# Mutating a nanobody against a T5 Orf172 domain protein

Our target was a bacteriophage T5 Orf172 DNA-binding domain-containing protein from Colwelliaceae, or possibly one domain of it. The site spread across its helices, strands and loops.

The target sequence: MRLKNSRLVNPLDNFSFGNVYIMTHSIFSNVIRIGCTSSNTEEYAKSLSKKSPGHYQLFFSLACENPCKVKKQIRQYFDAKKYVNEFYKVSPEIARNLLKREVLKIPVLSVH

The starting binder, a 123-residue nanobody: ELQLVESGGGLVQAGGSLTVSCAASGFTSRIGYMGWSRQAPGKERELVAMIGSDGNAIYADTVEGRFTISRDNAKNTLYLQMNSLKPEDTAMYYCVAEASRSRSSGGDVDIYWGQGTQVTVSG

Backbone model:
Amino acid sequence: MRLKNSRLVNPLDNFSFGNVYIMTHSIFSNVIRIGCTSSNTEEYAKSLSKKSPGHYQLFFSLACENPCKVKKQIRQYFDAKKYVNEFYKVSPEIARNLLKREVLKIPVLSVH
Amino acid sequence: ELQLVESGGGLVQAGGSLTVSCAASGFTSRIGYMGWSRQAPGKERELVAMIGSDGNAIYADTVEGRFTISRDNAKNTLYLQMNSLKPEDTAMYYCVAEASRSRSSGGDVDIYWGQGTQVTVSG
Repeated sequence: MRLKNSRLVNPLDNFSFGNVYIMTHSIFSNVIRIGCTSSNTEEYAKSLSKKSPGHYQLFFSLACENPCKVKKQIRQYFDAKKYVNEFYKVSPEIARNLLKREVLKIPVLSVH
Repeated sequence: ELQLVESGGGLVQAGGSLTVSCAASGFTSRIGYMGWSRQAPGKERELVAMIGSDGNAIYADTVEGRFTISRDNAKNTLYLQMNSLKPEDTAMYYCVAEASRSRSSGGDVDIYWGQGTQVTVSG
């Protein structure tokens, strides 16, 4: 059941299940894109490529709960100077390991 | 329908400085990051710098310390201050912006490019 008067918040940032992904770009070779989408990730990469020279290429995708939360949580591993929005100065292999860690991360325990 | 127009390119001597600008119009409230890329003769286009709406910036290693990206959100204008220019910095410089298709857009965006402005460093 959906609330009739609630703003629909099925923007891509608030969905409960979807993909967290890493993309490389043929022009933006110095950074990687780490994002989330409720769409098929290969189709989304094509959509992103549609109006630009070059193309996004999917490096890694992982289906998970709350993928946009996972995307935001990986920022804890980076100095703020190492990313802008969804773009990170890090190797795709390191980012993949961090995303896997966040998806499998054990909940933080509170101590009295 | 976001439009990007670069200006300020030109010929400069090695060691000199130059500022290029990019004016954005259209759907400017939906802009996420803006940035500069460049393409030198015979080379692939590469990222130079990007800046988010929060003002945080990333630079390519080859320009860090020499170039400064900034944006004036009130004027929707992006700048690249280039200091200590080298012949290797010779390239067509392109403004790039990513804009959401909707306000709740973490995934669905469009990418917009300007036509470029030529920077030539002689020396």

Numbering ran sequentially along each chain, with no antibody scheme. At the start, the nanobody's framework lay against target I27, F28 and V31. Of its three binding loops, CDR1 met target F87, CDR2 lay along target K82 to V84 and K89, and CDR3 reached target R33, Y44 and S47. All structures and binding changes came from computer prediction, and none was measured in a lab.

Mutant 1 combined N56Y, E98M and S104Q. N56 had hydrogen-bonded to the backbone of target A80 and Y83, E98 had formed a salt bridge with target R33, and S104 had grazed target P11 and L12. Computed binding was far weaker. No reliable pose emerged, so the loss of those polar contacts was only a possible cause.

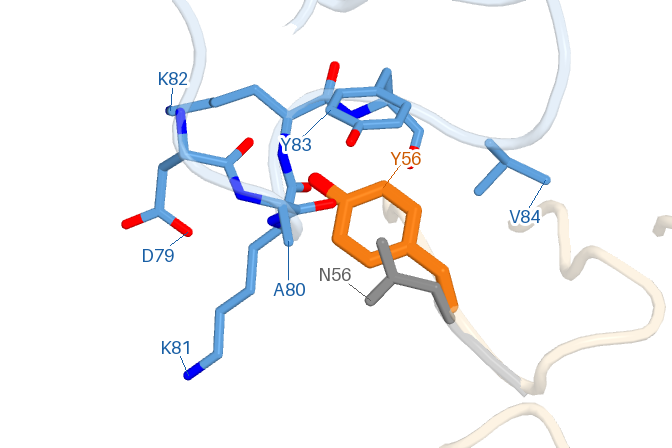
N56Y on the earlier pose near target A80 and Y83, with the old side chain gray, the new one orange and target residues blue. These views use one predicted model apiece and draw its polar contacts as dashes; the description keeps to bonds found in a majority of the models.

Mutant 2 carried G106P, at a CDR3 glycine that had brushed target L12, C36 and E86. Predicted affinity turned out about the same. The proline found no lasting contact, and the starting design stayed.

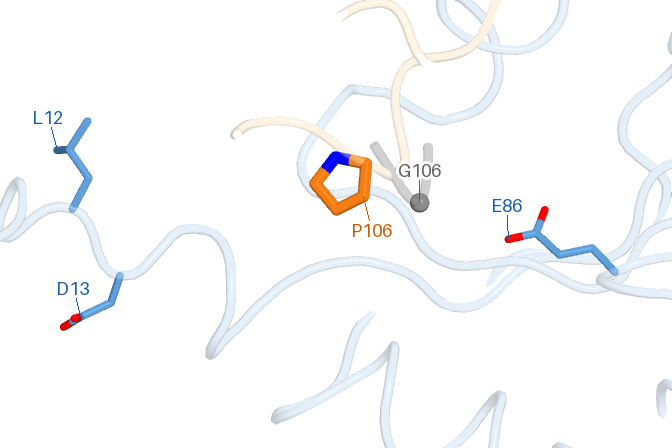
G106P with target L12, D13 and E86.

Mutant 3 brought Y33I, A57T and S105T. Y33 had rested on target F87, while the other two had made only glancing contacts. The set appeared beneficial to predicted binding and was kept. I33 lay against target V84, N85 and F87, and binder D108 gained a hydrogen bond to target S39, although binder N56 lost both of its own. Isoleucine may have fitted that patch better, but its share was not isolated.

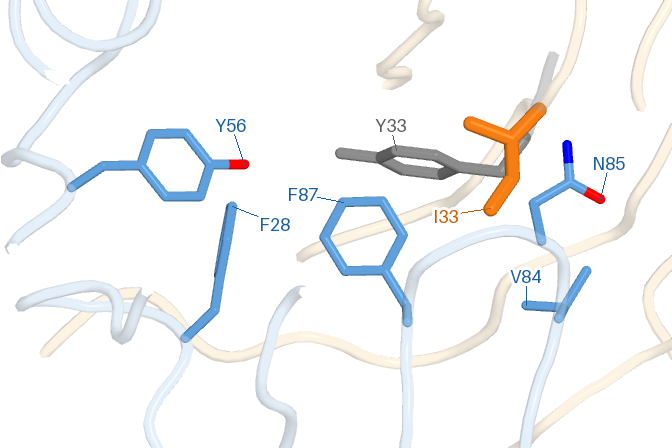
Y33I with target V84, N85 and F87.

Mutant 4 added I33A, A99Q, S100Y and G106P. Only I33 had made substantial contacts, with target V84, N85 and F87. With these mutations, modelled affinity rose, and all four were carried forward. A33 retained target N85, Q99 had no steady partner, Y100 grazed target N85, and P106 settled against target F15. Proline rings pack well on aromatic ones, but G106P alone had been neutral, so any benefit probably depended on the other changes.

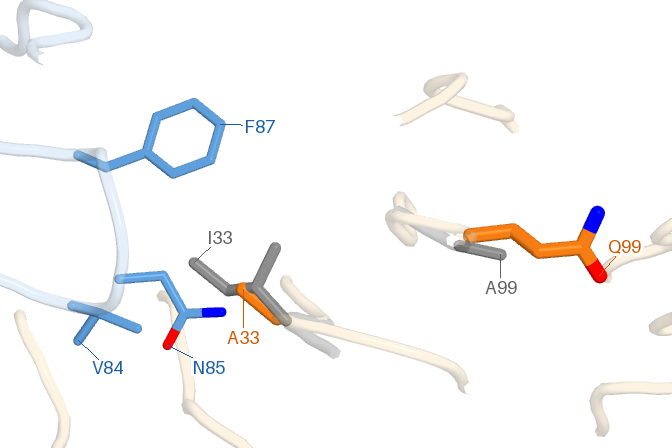
I33A and A99Q with target V84, N85 and F87.

Mutant 5 introduced I58D, S104Q and Y112D. I58 had nestled among target K82, Y83, V84 and K89, S104 had brushed target S38, and Y112 had leaned on target K51. Predicted binding deteriorated sharply against the best design so far. The pose shifted, both aspartates made little contact, and binder Y59 and D61 lost their bonds to target K89. A charge at 58 probably suited that snug site poorly.

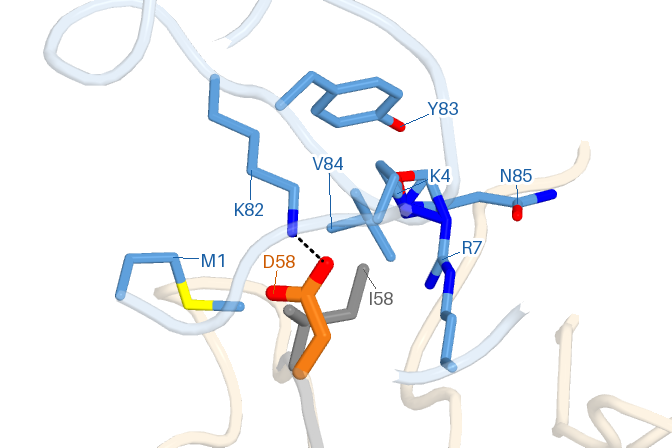
I58D near target K82, Y83 and V84, with the old binder laid onto the new pose.

Mutant 6 combined N56S, I58Y, Y100N and S102T. Of the old residues, only I58 had been closely engaged, around target V84. The computation gave far weaker binding. Tyrosine may have been too bulky at 58, but there was no trustworthy pose to check.

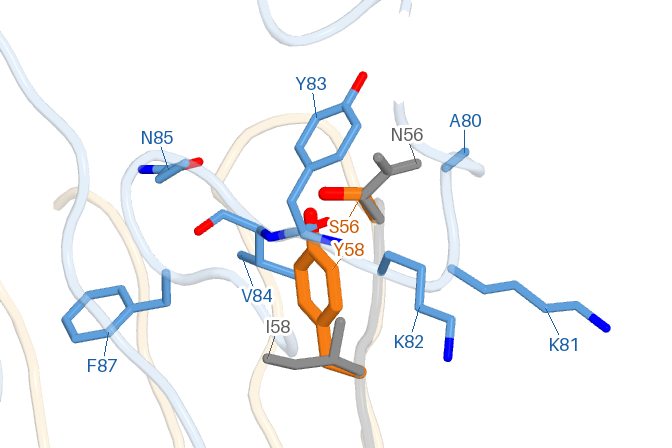
I58Y and N56S on the earlier pose near target K82, Y83 and V84.

Mutant 7 carried G32L alone, at a CDR1 glycine that had skimmed target N85. Predicted affinity turned out higher, making this the best design so far. The leucine also only skimmed N85, so its own contacts offered no explanation. Elsewhere, binder Y100 now lay on target L12 and D13 and hydrogen-bonded to D13. Replacing a flexible glycine may have helped position CDR3.

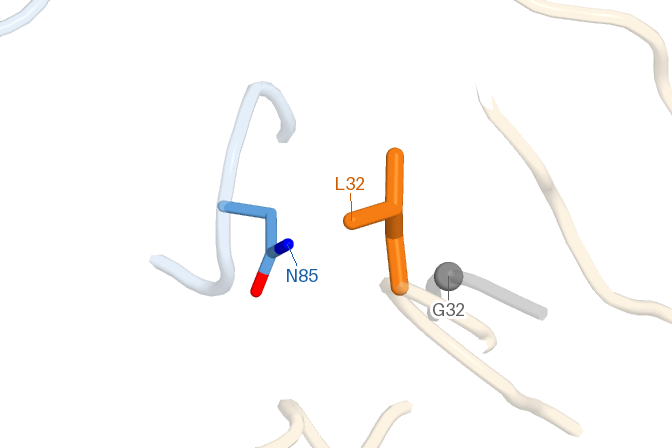
G32L beside target N85.

Mutant 8 brought I58V, Y100W and S102I. I58 had reached target K82 and its neighbours, Y100 had held target L12 and D13, and S102 had brushed L12. The trio appeared highly detrimental to modelled binding. V58 fell short of K82, W100 merely grazed target N10, and I102 had no stable partner. Tryptophan lacks tyrosine's hydroxyl, which may have cost the bond to D13.

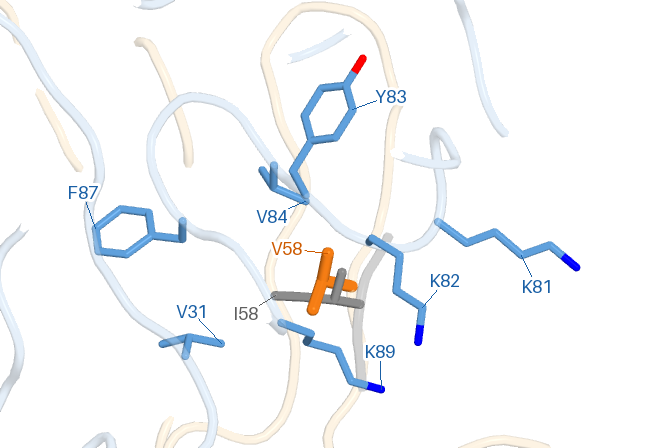
I58V with target K82, Y83, V84 and K89.

Mutant 9 altered CDR2 through I51P, T57V and Y59R. I51 and T57 had lightly touched target V84, and Y59's backbone had bonded to target K89. Predicted affinity fell. The backbone bond survived, but binder I58 lost target K82 and binder A33 lost target N85. Proline may have distorted CDR2, outweighing a new salt bridge from binder R30 to target D13.

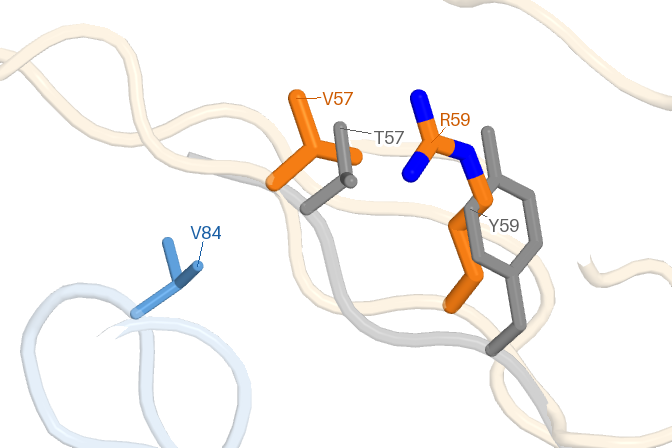
T57V and Y59R with target V84.

Mutant 10 combined A33F, T57A, Y100S and P106G. A33 had met target N85, Y100 target L12 and D13, and P106 target F15 and S38, while T57 was peripheral. Computed binding dropped far below the best design so far. F33 reached target F28 and F87, but S100 and G106 gave up the old contacts, probably loosening CDR3.

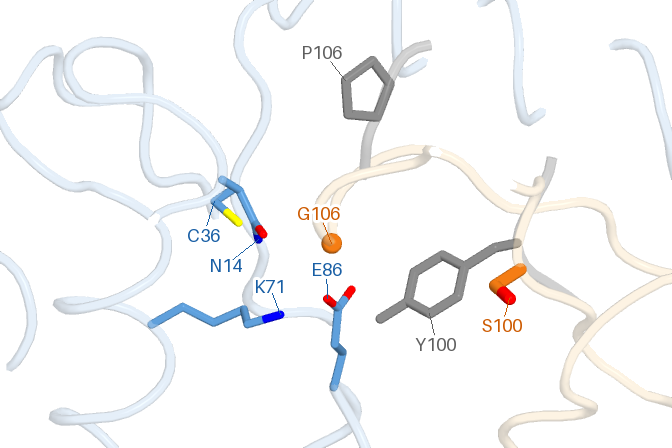
P106G and Y100S near target N14 and C36, with the old binder laid onto the new pose.

Mutant 11 isolated Y100S, removing the ring that had covered target L12 and D13. Computed binding was much weaker. Serine made no lasting contact, and binder R103 also let go of L12. Apparently a hydroxyl was not enough without the ring's reach and packing surface.

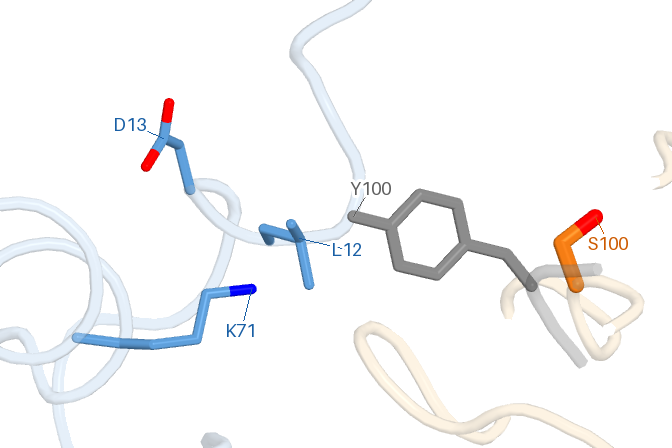
Y100S with target L12, D13 and K71.

Mutant 12 introduced L32Q, G52I, N56V and G107M. L32 and G52 had grazed target N85, N56 had rested on target V84, and G107 had shared a backbone hydrogen bond with target L12. Predicted affinity turned out far lower. The pose moved, and M107 traded L12 for target D13, R33 and C36. The original pose may have lacked room for side chains at the two glycines.

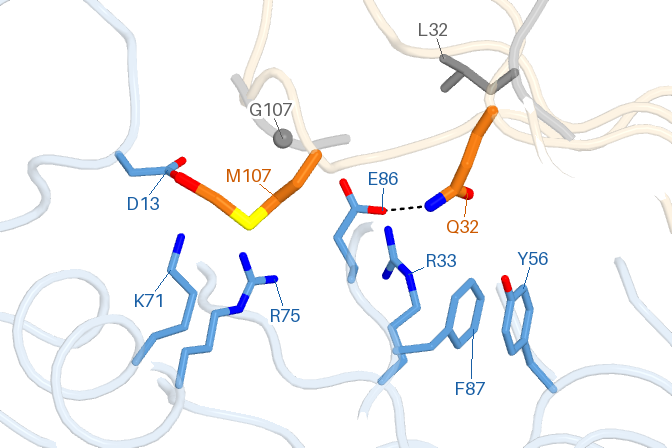
G107M and L32Q near target D13, R33 and E86, with the old binder laid onto the new pose.

Mutant 13 carried P106V. The proline had pressed against target F15 and S38, with its backbone hydrogen-bonded to S38. The mutation appeared strongly detrimental to predicted binding. Valine kept only F15, and binder Y100 lost target D13. That suggested proline was shaping the loop as well as supplying a nonpolar surface.

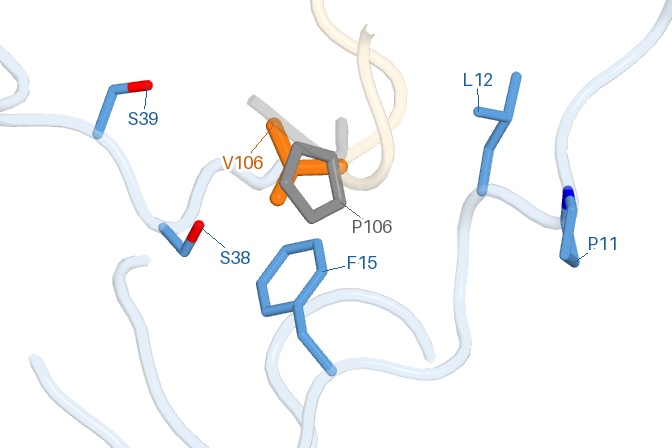
P106V with target F15 and S38.

Mutant 14 brought N56L, R103A, D108Y and I111V. N56 had touched target V84, R103 target L12, D108 target T37, S39 and Y44, and I111 target L48 and Y56. With these mutations, modelled affinity fell steeply. Y108 kept S39 and Y44 but lost the hydrogen bond to T37, and the other three made only faint contacts. Several losses probably added up.

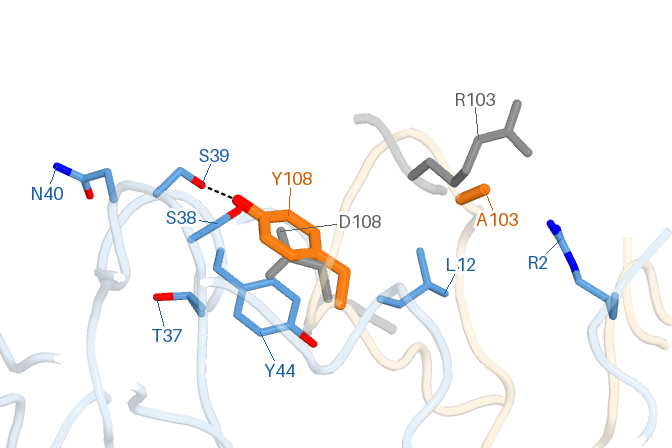
D108Y and R103A with target L12, T37, S39 and Y44.

Mutant 15 carried D108E, lengthening an acid that had hydrogen-bonded to target T37 and S39 and leaned on target Y44. Predicted binding deteriorated relative to the best design so far. Glutamate kept all those contacts, but binder P106 came away from target S38. The extra carbon may have nudged the loop out of place.

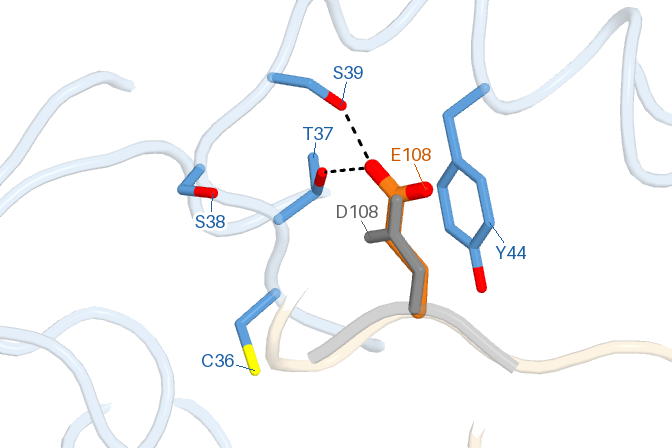
D108E with target T37, S38, S39 and Y44.

Mutant 16 combined N56I, R101Y and I111L. N56 had met target V84, R101 had hydrogen-bonded to target S47, and I111 had sat against target L48 and Y56. Binding was computed to be far weaker. All three replacements made only marginal contact. The lost hydrogen bond and leucine's different branching could each have contributed.

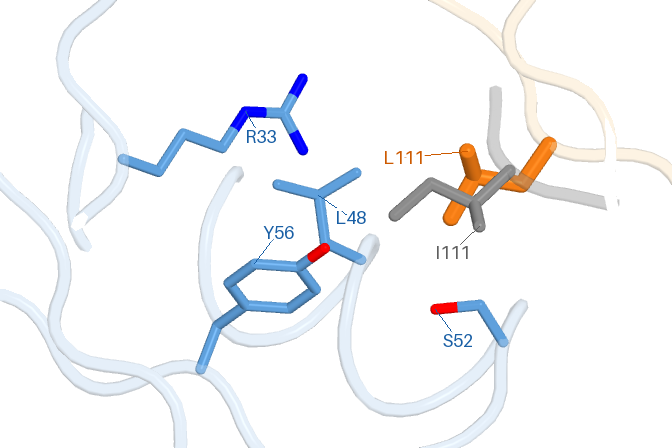
I111L with target L48, S52 and Y56.

Mutant 17 carried Y100D, again at the tyrosine on target L12 and D13. Predicted affinity turned out much lower. Aspartate found no steady partner, and binder P106 slipped from target S38. Repulsion from D13 was possible, but neutral serine had also fared badly, making the missing ring the simpler explanation.

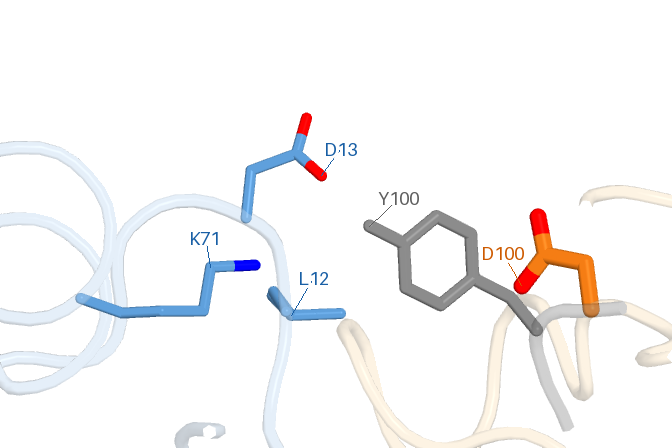
Y100D with target L12, D13 and K71.

Mutant 18 introduced L32G, Y100S, R103G and P106K. L32 had skimmed target N85, Y100 and R103 had shared target L12, and P106 had held target F15 and S38. The set appeared detrimental to predicted binding. S100 and G103 disengaged, probably the main cost, while K106 lay along target S38 and S39. The contacts did not clearly explain why the drop was milder than with Y100S alone.

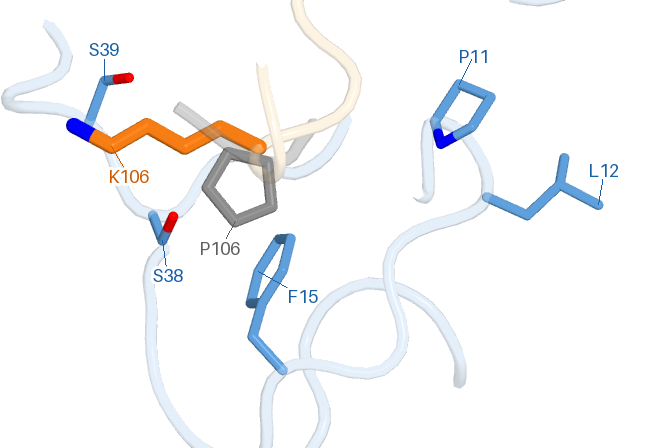
P106K with target F15, S38 and S39.

The best design overall was mutant 7, with a confidently modelled interface and far better predicted binding than the start. It carried G32L, Y33A, A57T, A99Q, S100Y, S105T and G106P.

Its sequence: ELQLVESGGGLVQAGGSLTVSCAASGFTSRILAMGWSRQAPGKERELVAMIGSDGNTIYADTVEGRFTISRDNAKNTLYLQMNSLKPEDTAMYYCVAEQYRSRSTPGDVDIYWGQGTQVTVSG

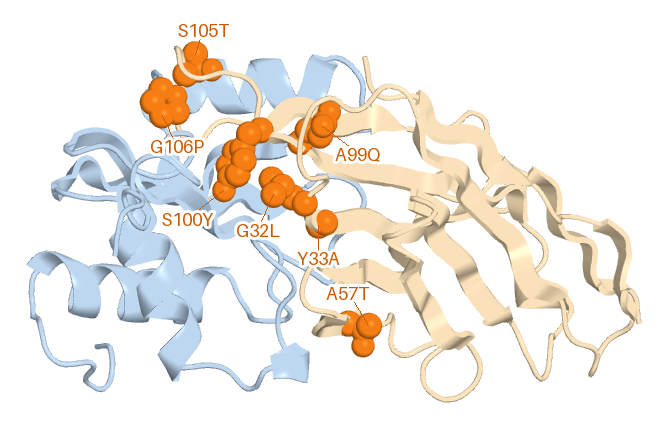
The final complex, with the target pale blue, the binder pale orange and side chains that differ from the start as orange spheres.

So what did this target want? In CDR3, single mutations showed that the predictions favored a tyrosine at 100 reaching target L12 and D13, a proline at 106 against target F15 and S38, and the short acid aspartate at 108 beside target T37 and S39. In CDR1 they favored leucine over glycine at 32, apparently for an indirect reason.

Other preferences were less certain, because they rested on combined mutations or on contacts alone. The favored models had isoleucines at binder 58 and 111, on target V84 and L48 respectively, and nonpolar framework residues L47 and W113 over target F28. Binder acids E98 and D61 paired with target R33 and K89, and binder R101 bonded to target S47.

The predictions argued against serine or aspartate at binder 100, valine at 106 and glutamate at 108, and more tentatively against replacing I58 or adding bulk at G52 and G107. Above all, they favored keeping CDR3's contacts together, since even a mutation that preserved its own could cost those of a neighbour.